# Side-chain edits in a minibinder against a DUF3455 protein

The target was a DUF3455 domain-containing protein from Rhizobiaceae. Its site spanned several strands and neighbouring loops, where acidic side chains lay among hydrophobic ones.

Target sequence: MRLMPLFLAATVHAATAQANESAYTDRNLDACKTLAKEEEGESITMKCAGYKKVPVYFKEGDLRQSQTYGPIGKDWLDGAFETFGPFNHTNAKIEWRLDGGGAPFATIVRWFVADPETTDDTNTRYGQVLVVSTVATPDNPASCVVGYVDALENKDANALARQIADGEAAGFICGKDEPRWQGKRGKLAGEPMRNLPETAQ

Starting 74-residue minibinder: METLREKFRRIFSKKRTPEEKKESFREEMLPHFSPEARERIEKFLETLAKKPSSYEAKYMLRYIVVKEEEKRSQ

The two are predicted to dock like this:
């Protein structure tokens, strides 16, 4: 009598890793709601709608810009200002990194950082820095910078910024963890300037 | 003596029509700028005449004024 072999077929499902995806929105400051404004236009705070109406909070003070994302608290909104020391402005285009469920968890936005040694506004040289930030949620109502990529010094700057977002944003603790640079950093990238509220008190 | 930055604040802080702001900027400030800068400035002034609440146009004018003032102080 021949014994029939019993085949146990283990189905090895090669997990096709679903890469995080990006969605893009344009910040239209003319469509934002002004929340606070200093006299003579020296500073401003605006609330804008982002991807799927996720809040985008735009702040400017003395020709320097800062931006945060998601449902942040008032003390965080009032106290958080992460920017660069030189005069700077932000690109209107916001890249939103989406998780497997389609929820935005990080942003990537280009900062144009004015070279302080430029003396003629018609020929201002700008550093370009991709700034990666967290997106606040109700369970984590803070938004802050996670990292930087010098877009002029790195051939694959966008890919490097996505690597920061995908690898570091979800575990990043605003007010505790320090953002980092990925890749080569040139002189035109400037110096980050960071003011954050105390989250523990 | 009133600096360019102080002139900008005075022109834009007073109750004036968008056209009055544009006219005052042209008369008091525009002569201090190069022809290339004037062309950029005119685009932003026309933007503000059409949409006085435009943050971006006002930011760029403020930047241009501050840079010219820095240049003149050298």
């Amino acid at each position: 009598m021949r014994l029939m072999p019993l085949f146990l077929a283990a189905t090895v499902h090669a997990a096709t890793a679903q890469a995080n995806e990006s969605a893009y929105t344009d910040r239209n400051l003319d469509a934002c709601k002004t929340l606070a404004k200093e006299e003579e236009g020296e500073s401003i705070t605006m609330k804008c709608a982002g991807y799927k109406k996720v809040p985008v909070y735009f702040k400017e003070g003395d020709l320097r810009q800062s931006q945060t994302y998601g449902p942040i608290g008032k003390d965080w909104l009032d106290g958080a200002f992460e920017t660069f020391g030189p005069f700077n402005h932000t690109n209107a285009k916001i890249e939103w990194r989406l998780d497997g469920g389609g929820a935005p968890f990080a942003t990537i936005v280009r900062w144009f950082v004015a070279d302080p040694e430029t003396t003629d506004d018609t020929n201002t040289r700008y550093g370009q820095v991709l700034v990666v930030s967290t997106v606040a949620t109700p369970d984590n109502p803070a938004s802050c910078v996670v990292g930087y990529v010098d877009a002029l010094e790195n051939k694959d700057a966008n890919a490097l910024a996505r690597q920061i977002a995908d690898g570091e944003a979800a575990g990043f603790i605003c007010g505790k963890d320090e953002p980092r640079w990925q890749g080569k950093r040139g002189k035109l990238a400037g110096e980050p300037m960071r003011n954050l509220p105390e989250t523990a008190q | 003596m009133e600096t360019l930055r102080e002139k900008f604040r005075r022109i834009f802080s007073k109750k004036r029509t968008p056209e009055e702001k544009k006219e005052s900027f042209r008369e008091e400030m525009l002569p201090h700028f190069s022809p290339e800068a004037r062309e950029r400035i005119e685009k932003f002034l026309e933007t503000l005449a059409k949409k006085p609440s435009s943050y971006e146009a006002k930011y760029m004018l403020r930047y241009i004024v501050v840079k010219e003032e820095e240049k003149r102080s050298q």

Structures and outcomes alike came from computational prediction, not from an assay. Each variant was made from the best design so far, called the working design, and compared with it.

## The helix 1 and helix 4 contact surface

Arg5His+Arg62His replaced two binder arginines. Arg5, in helix 1, formed salt bridges with target Glu42 and Asp62. Arg62, in helix 4, paired with target Glu60, lay against Leu63 and hydrogen-bonded to the Gly41 backbone. Predicted affinity decreased sharply, and the binder could not be placed reliably. Histidine is shorter and mostly uncharged, so it probably could not sustain the salt bridges, although the two edits need not have been equally costly.

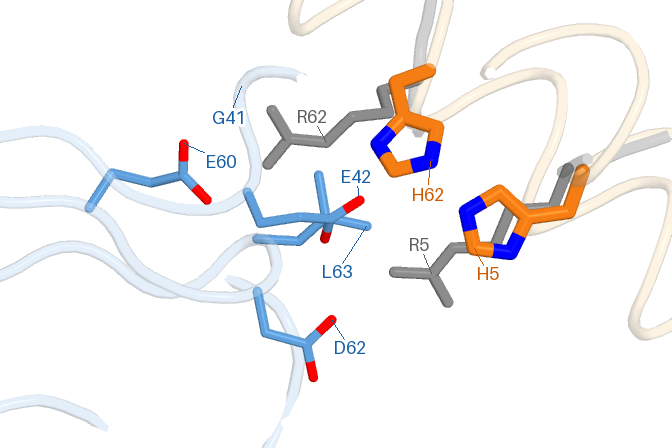
Arg5His+Arg62His laid onto the earlier pose, with old side chains gray, new ones orange, and target Gly41, Glu42, Glu60, Asp62 and Leu63 blue. Only one of the repeated predictions is pictured each time, with dashes for its possible hydrogen bonds; the text counts only contacts that most of the models share.

Arg5Gln+Tyr63Thr altered Arg5 again, together with binder Tyr63, which rested against target Phe87 and Thr124 and hydrogen-bonded to the latter. The calculation strongly disfavored this variant and gave no dependable binding geometry. Threonine plausibly fell short of the surface that the ring had covered, but its effect was not separated from that of Gln5.

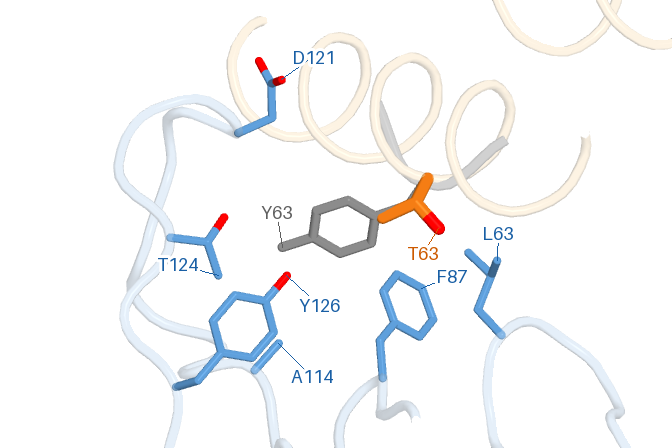
Tyr63Thr laid onto the earlier pose, near target Phe87, Ala114, Thr124 and Tyr126.

## Helix 3 and the start of helix 4

Thr47Asn changed a helix 3 residue that had no persistent contact with the target. Predicted affinity increased, and the variant became the working design. Asn47 also stayed clear of the target, but binder Ser54 and Tyr55 gained backbone hydrogen bonds with target Asp30. Other contacts disappeared, including the salt bridge from binder Lys51 to Asp30. The benefit was probably indirect, perhaps a reseating of the start of helix 4.

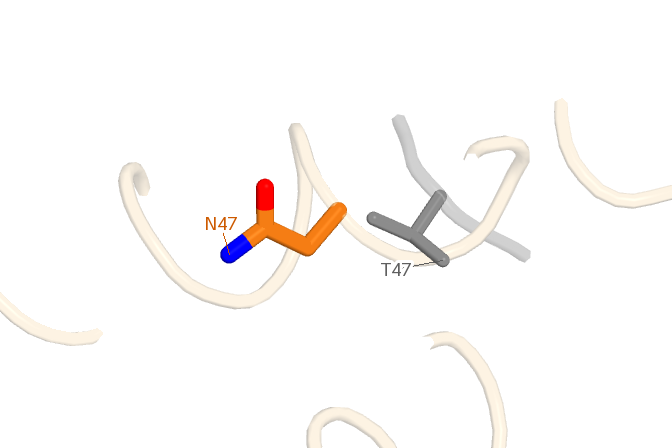
Thr47Asn, with no target residue close enough to be drawn.

Ser54Leu+Arg62Leu put leucines at two helix 4 positions. Ser54 had a backbone hydrogen bond with target Asp30, while Arg62 now paired with target Glu42 and Glu60 and touched Leu63. The modelled interaction became much weaker, with no reliable placement. Leucine cannot offset acidic charges, which made position 62 the likelier cause, though it was not edited alone.

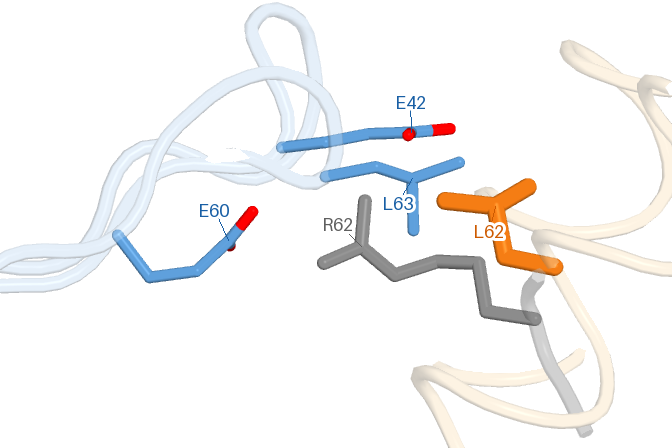
Arg62Leu beside target Glu42, Glu60 and Leu63.

Tyr55Glu+Tyr59Ala replaced two binder tyrosines. Tyr55 sat against target Leu29, Ile44, Met46 and Phe58 and hydrogen-bonded to Glu60. Tyr59 contacted target Glu60, Leu63 and His89 and hydrogen-bonded to the backbones of Leu63 and Asn88. This was a far poorer predicted binder, whose position on the target was uncertain. Glutamate presumably suited neither the hydrophobic patch nor Glu60, while alanine would have left the neighbouring space unfilled.

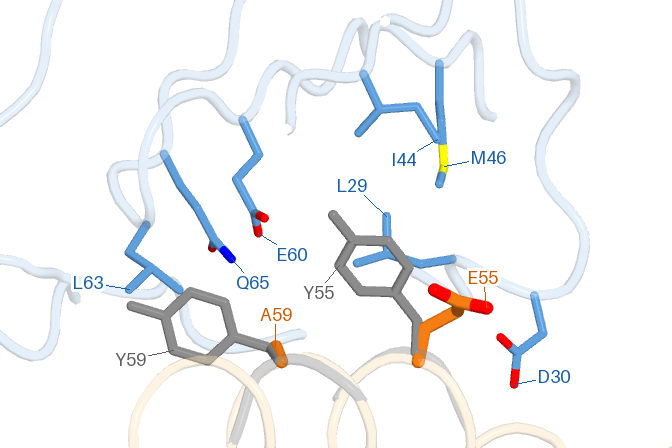
Tyr55Glu+Tyr59Ala laid onto the earlier pose, among target Leu29, Ile44, Met46, Glu60 and Leu63.

## Lysines at and beyond the rim

Lys50Glu+Lys67Phe changed binder Lys50, a loop residue that grazed target Asp30, and Lys67 of helix 4, which leaned on target Phe87. The pair was predicted to weaken binding greatly. Phe67 lay along the target loop from Thr118 to Asp121, and Glu50 made no lasting contact. Binder Arg40 gained a salt bridge to target Asp121, while binder Lys71 lost its own and Arg62 parted from target Glu42. Losing positive charge near an acidic surface may have outweighed the new packing.

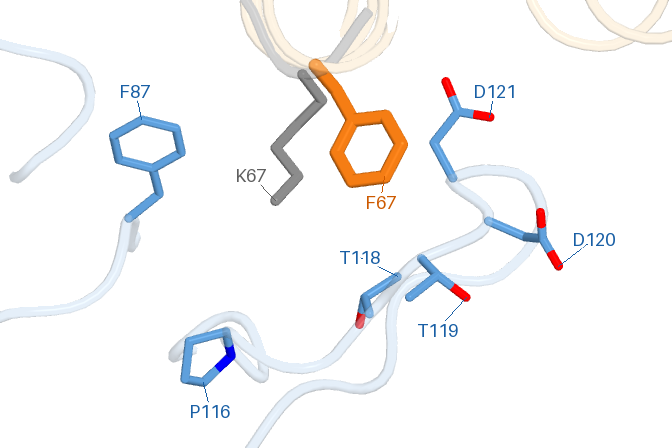
Lys67Phe with target Phe87, Pro116 and Thr118 through Asp121.

Lys21Leu altered a helix 2 residue with no regular target contact. Predicted affinity decreased. Leu21 did not engage the target either, but binder Ser54 lost its backbone hydrogen bond with target Asp30, while binder Lys51 regained its salt bridge there. This partly reversed the shifts seen with Thr47Asn, for reasons the contacts did not reveal.

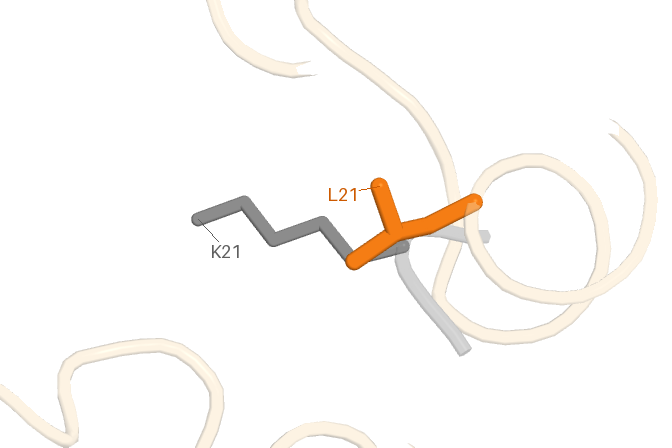
Lys21Leu, with no target residue near enough to appear.

## The middle of helix 4 and the helix 1 edge

Tyr59Glu put a carboxylate in place of the binder ring that contacted target Glu60, Leu63 and His89. The calculation heavily disfavored it and found no trustworthy arrangement of the complex. Likely causes were repulsion from Glu60 and the loss of both the ring and its hydrogen-bond donor.

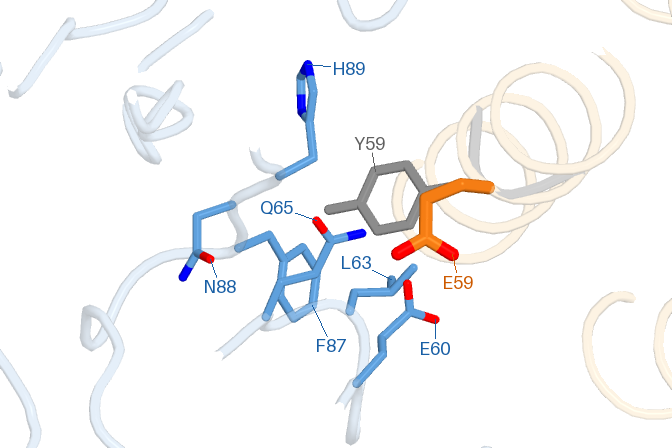
Tyr59Glu laid onto the earlier pose, near target Glu60, Leu63, Asn88 and His89.

Arg5Phe replaced the binder arginine that paired with target Glu42 and Asp62. Predicted affinity was essentially unchanged, and the edit was not kept. Phe5 still rested against Glu42 without forming salt bridges, suggesting that those charge pairs were dispensable. This shifted suspicion for the earlier Arg5 double edits toward positions 62 and 63.

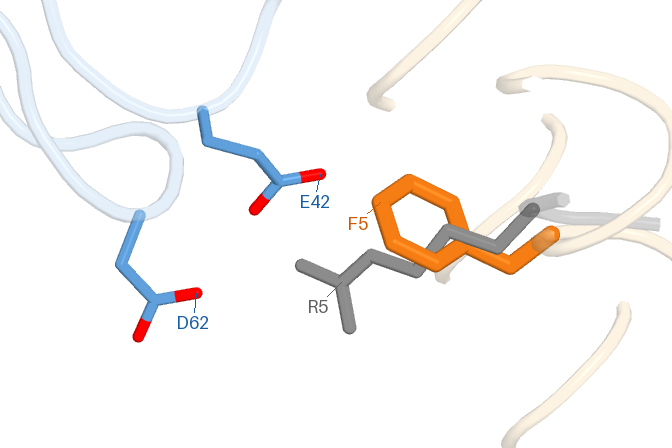
Arg5Phe beside target Glu42 and Asp62.

Arg5Leu+Tyr59Phe changed the same arginine along with Tyr59, whose hydroxyl reached the target backbone at Leu63 and Asn88. The modelled interaction weakened greatly, and no convincing complex emerged. Since position 5 had accepted a hydrophobic residue, the missing hydroxyl was the more probable cause.

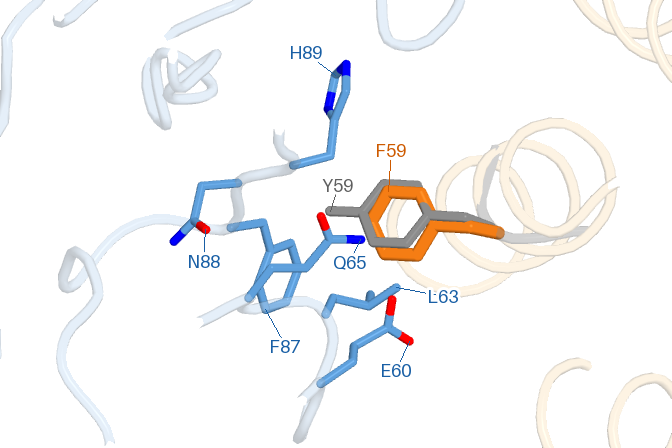
Tyr59Phe from the double edit, laid onto the earlier pose near target Glu60, Leu63, Asn88 and His89.

Tyr59Phe alone retained Arg5 and a ring at the position facing target Leu63, Asn88 and His89. Predicted affinity again decreased steeply, leaving the binder without a reliable placement. Removing the hydroxyl was therefore sufficient, most likely because its hydrogen bonds to the target backbone anchored helix 4.

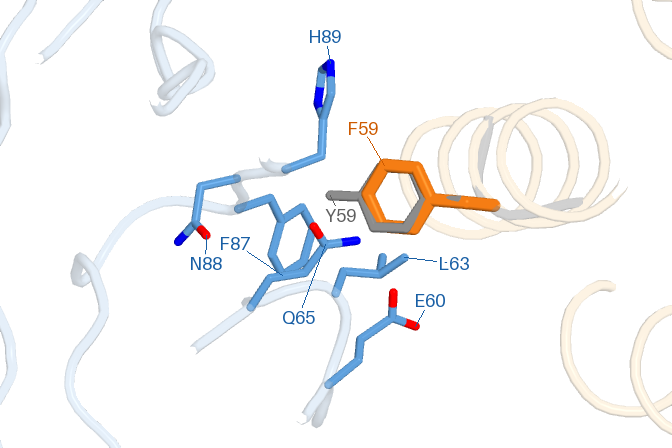
Tyr59Phe alone, laid onto the earlier pose near target Leu63, Phe87, Asn88 and His89.

## Contacts near target Thr122 and Asp30

Glu36Gln neutralized a helix 3 residue that only brushed target Thr122. The calculation showed no clear preference, so the working design stood. Gln36 kept the same marginal contact, suggesting that charge mattered little there.

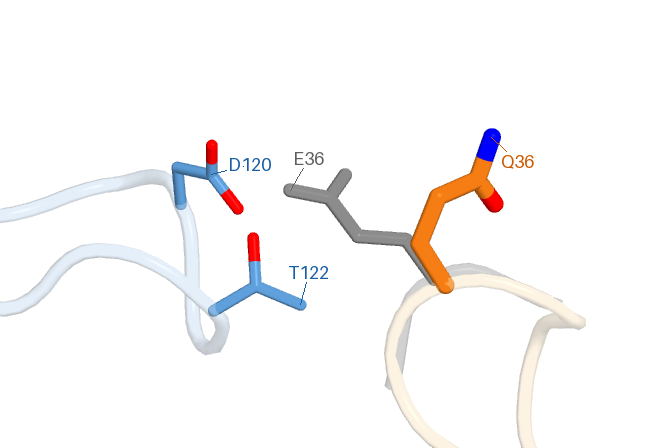
Glu36Gln near target Asp120 and Thr122.

Pro52Ile+Ser54Met changed a loop proline that skimmed target Asn28 and Asp30, and the serine with a backbone hydrogen bond to Asp30. Predicted binding stayed about level, and neither edit was carried forward. Ile52 had no consistent target contact, while Met54 preserved the hydrogen bond, probably because a backbone interaction does not require a particular side chain.

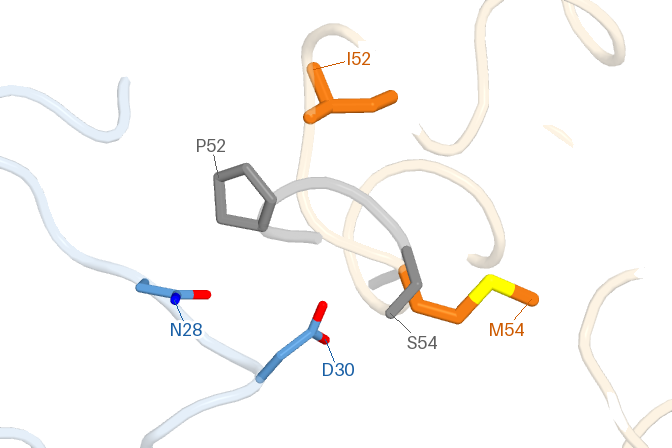
Pro52Ile+Ser54Met beside target Asn28 and Asp30.

## The target strands and flanking loops

Arg9His+Tyr59Trp replaced binder Arg9, which paired with target Glu42, and the tyrosine bonded to the backbones of target Leu63 and Asn88. The modelled interaction was about as strong as before, and the working design was retained. Trp59 kept those hydrogen bonds and contacted target Leu63, Phe87, Asn88 and His89. His9 bonded to the backbones of target Glu39 and Glu40, while binder Arg5 lost its salt bridges. Tryptophan apparently supplied the polar group that phenylalanine lacked, although compensation by His9 could not be excluded.

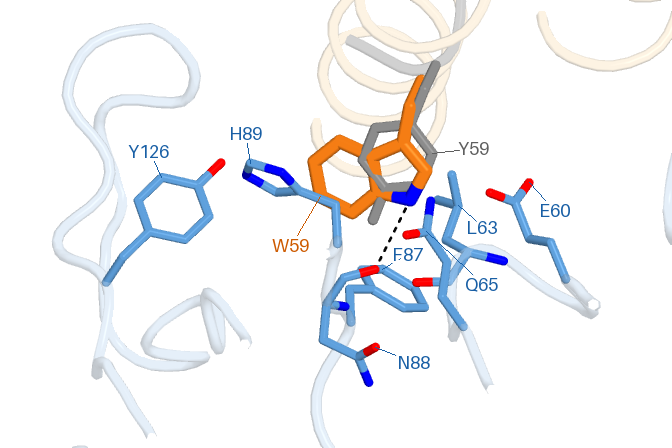
Tyr59Trp among target Leu63, Phe87, Asn88 and His89.

Lys50His+Pro52Lys edited two binder loop residues, both in light contact with target Asp30 and the proline also with Asn28. Predicted affinity increased greatly, and this became the working design. The new residues remained just as peripheral, and binder Arg62 lost its salt bridge to target Glu42, so the contacts did not explain the gain. Replacing proline may have relaxed the loop, or the relocated lysine may have better complemented Asp30, but neither edit was tested alone.

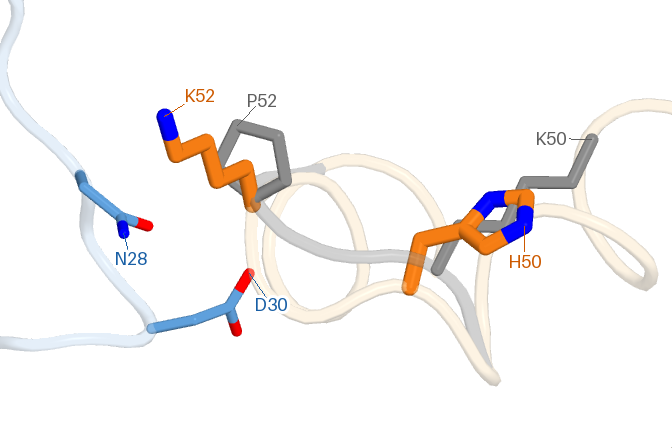
Lys50His+Pro52Lys near target Asn28 and Asp30.

Lys67Tyr replaced a helix 4 lysine that by now only grazed target Pro116, Thr118 and Asp121. The variant was a poorer predicted binder and was set aside. Tyr67 nevertheless lay against target Thr118, Asp120 and Asp121 and hydrogen-bonded to the Thr118 and Asp120 backbones. As with Phe67, added contact may not have repaid the loss of a positive charge beside this acidic loop.

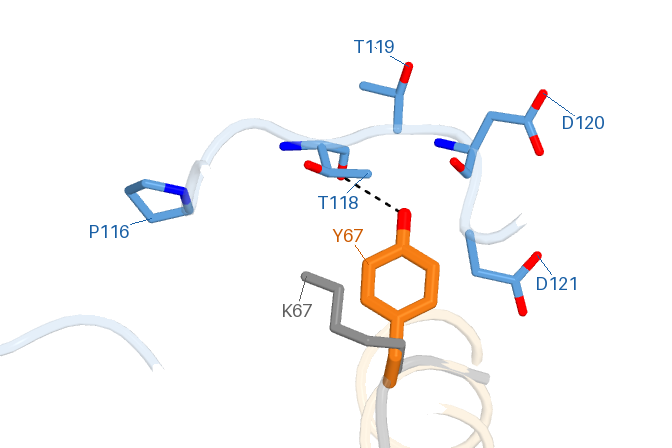
Lys67Tyr with target Pro116 and Thr118 through Asp121.

## The whole interface

The best design carried Thr47Asn+Lys50His+Pro52Lys. It was a far better predicted binder than the starting design, and its interface was modelled with confidence.

Final sequence: METLREKFRRIFSKKRTPEEKKESFREEMLPHFSPEARERIEKFLENLAHKKSSYEAKYMLRYIVVKEEEKRSQ

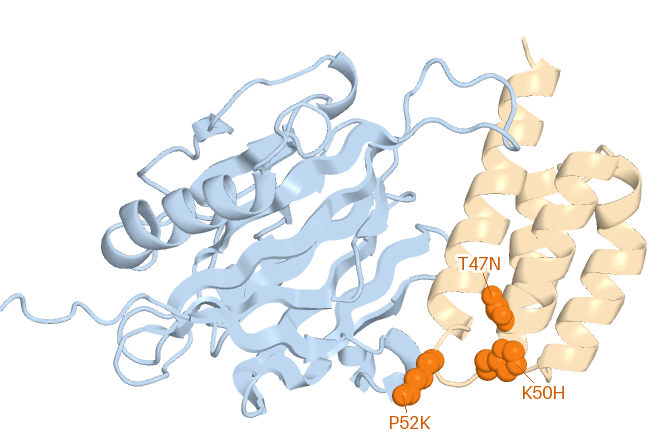
The final complex, with the target pale blue, the binder pale orange and side chains that differ from the start as orange spheres.

The predictions favored an interface carried by binder helix 4. Tyr55 covered the hydrophobic patch of target Leu29, Ile44, Met46 and Phe58, Arg62 paired with target Glu60, and Tyr63 met target Phe87 and Thr124. Support for keeping these three residues came only from double edits. Position 59 appeared to need an aromatic ring able to hydrogen-bond to the target backbone: tyrosine, or tryptophan as tested alongside His9.

Around this core, the calculation favored Asn47 and the His50 and Lys52 pair, with backbone hydrogen bonds linking binder residues 53 to 55 to target Asp30. It tolerated Phe5, Gln36, and Ile52 with Met54. It disfavored phenylalanine or glutamate at 59, aromatic replacements for Lys67, leucine at 21, and every variant that removed the ring at 55 or 63 or the arginine at 62.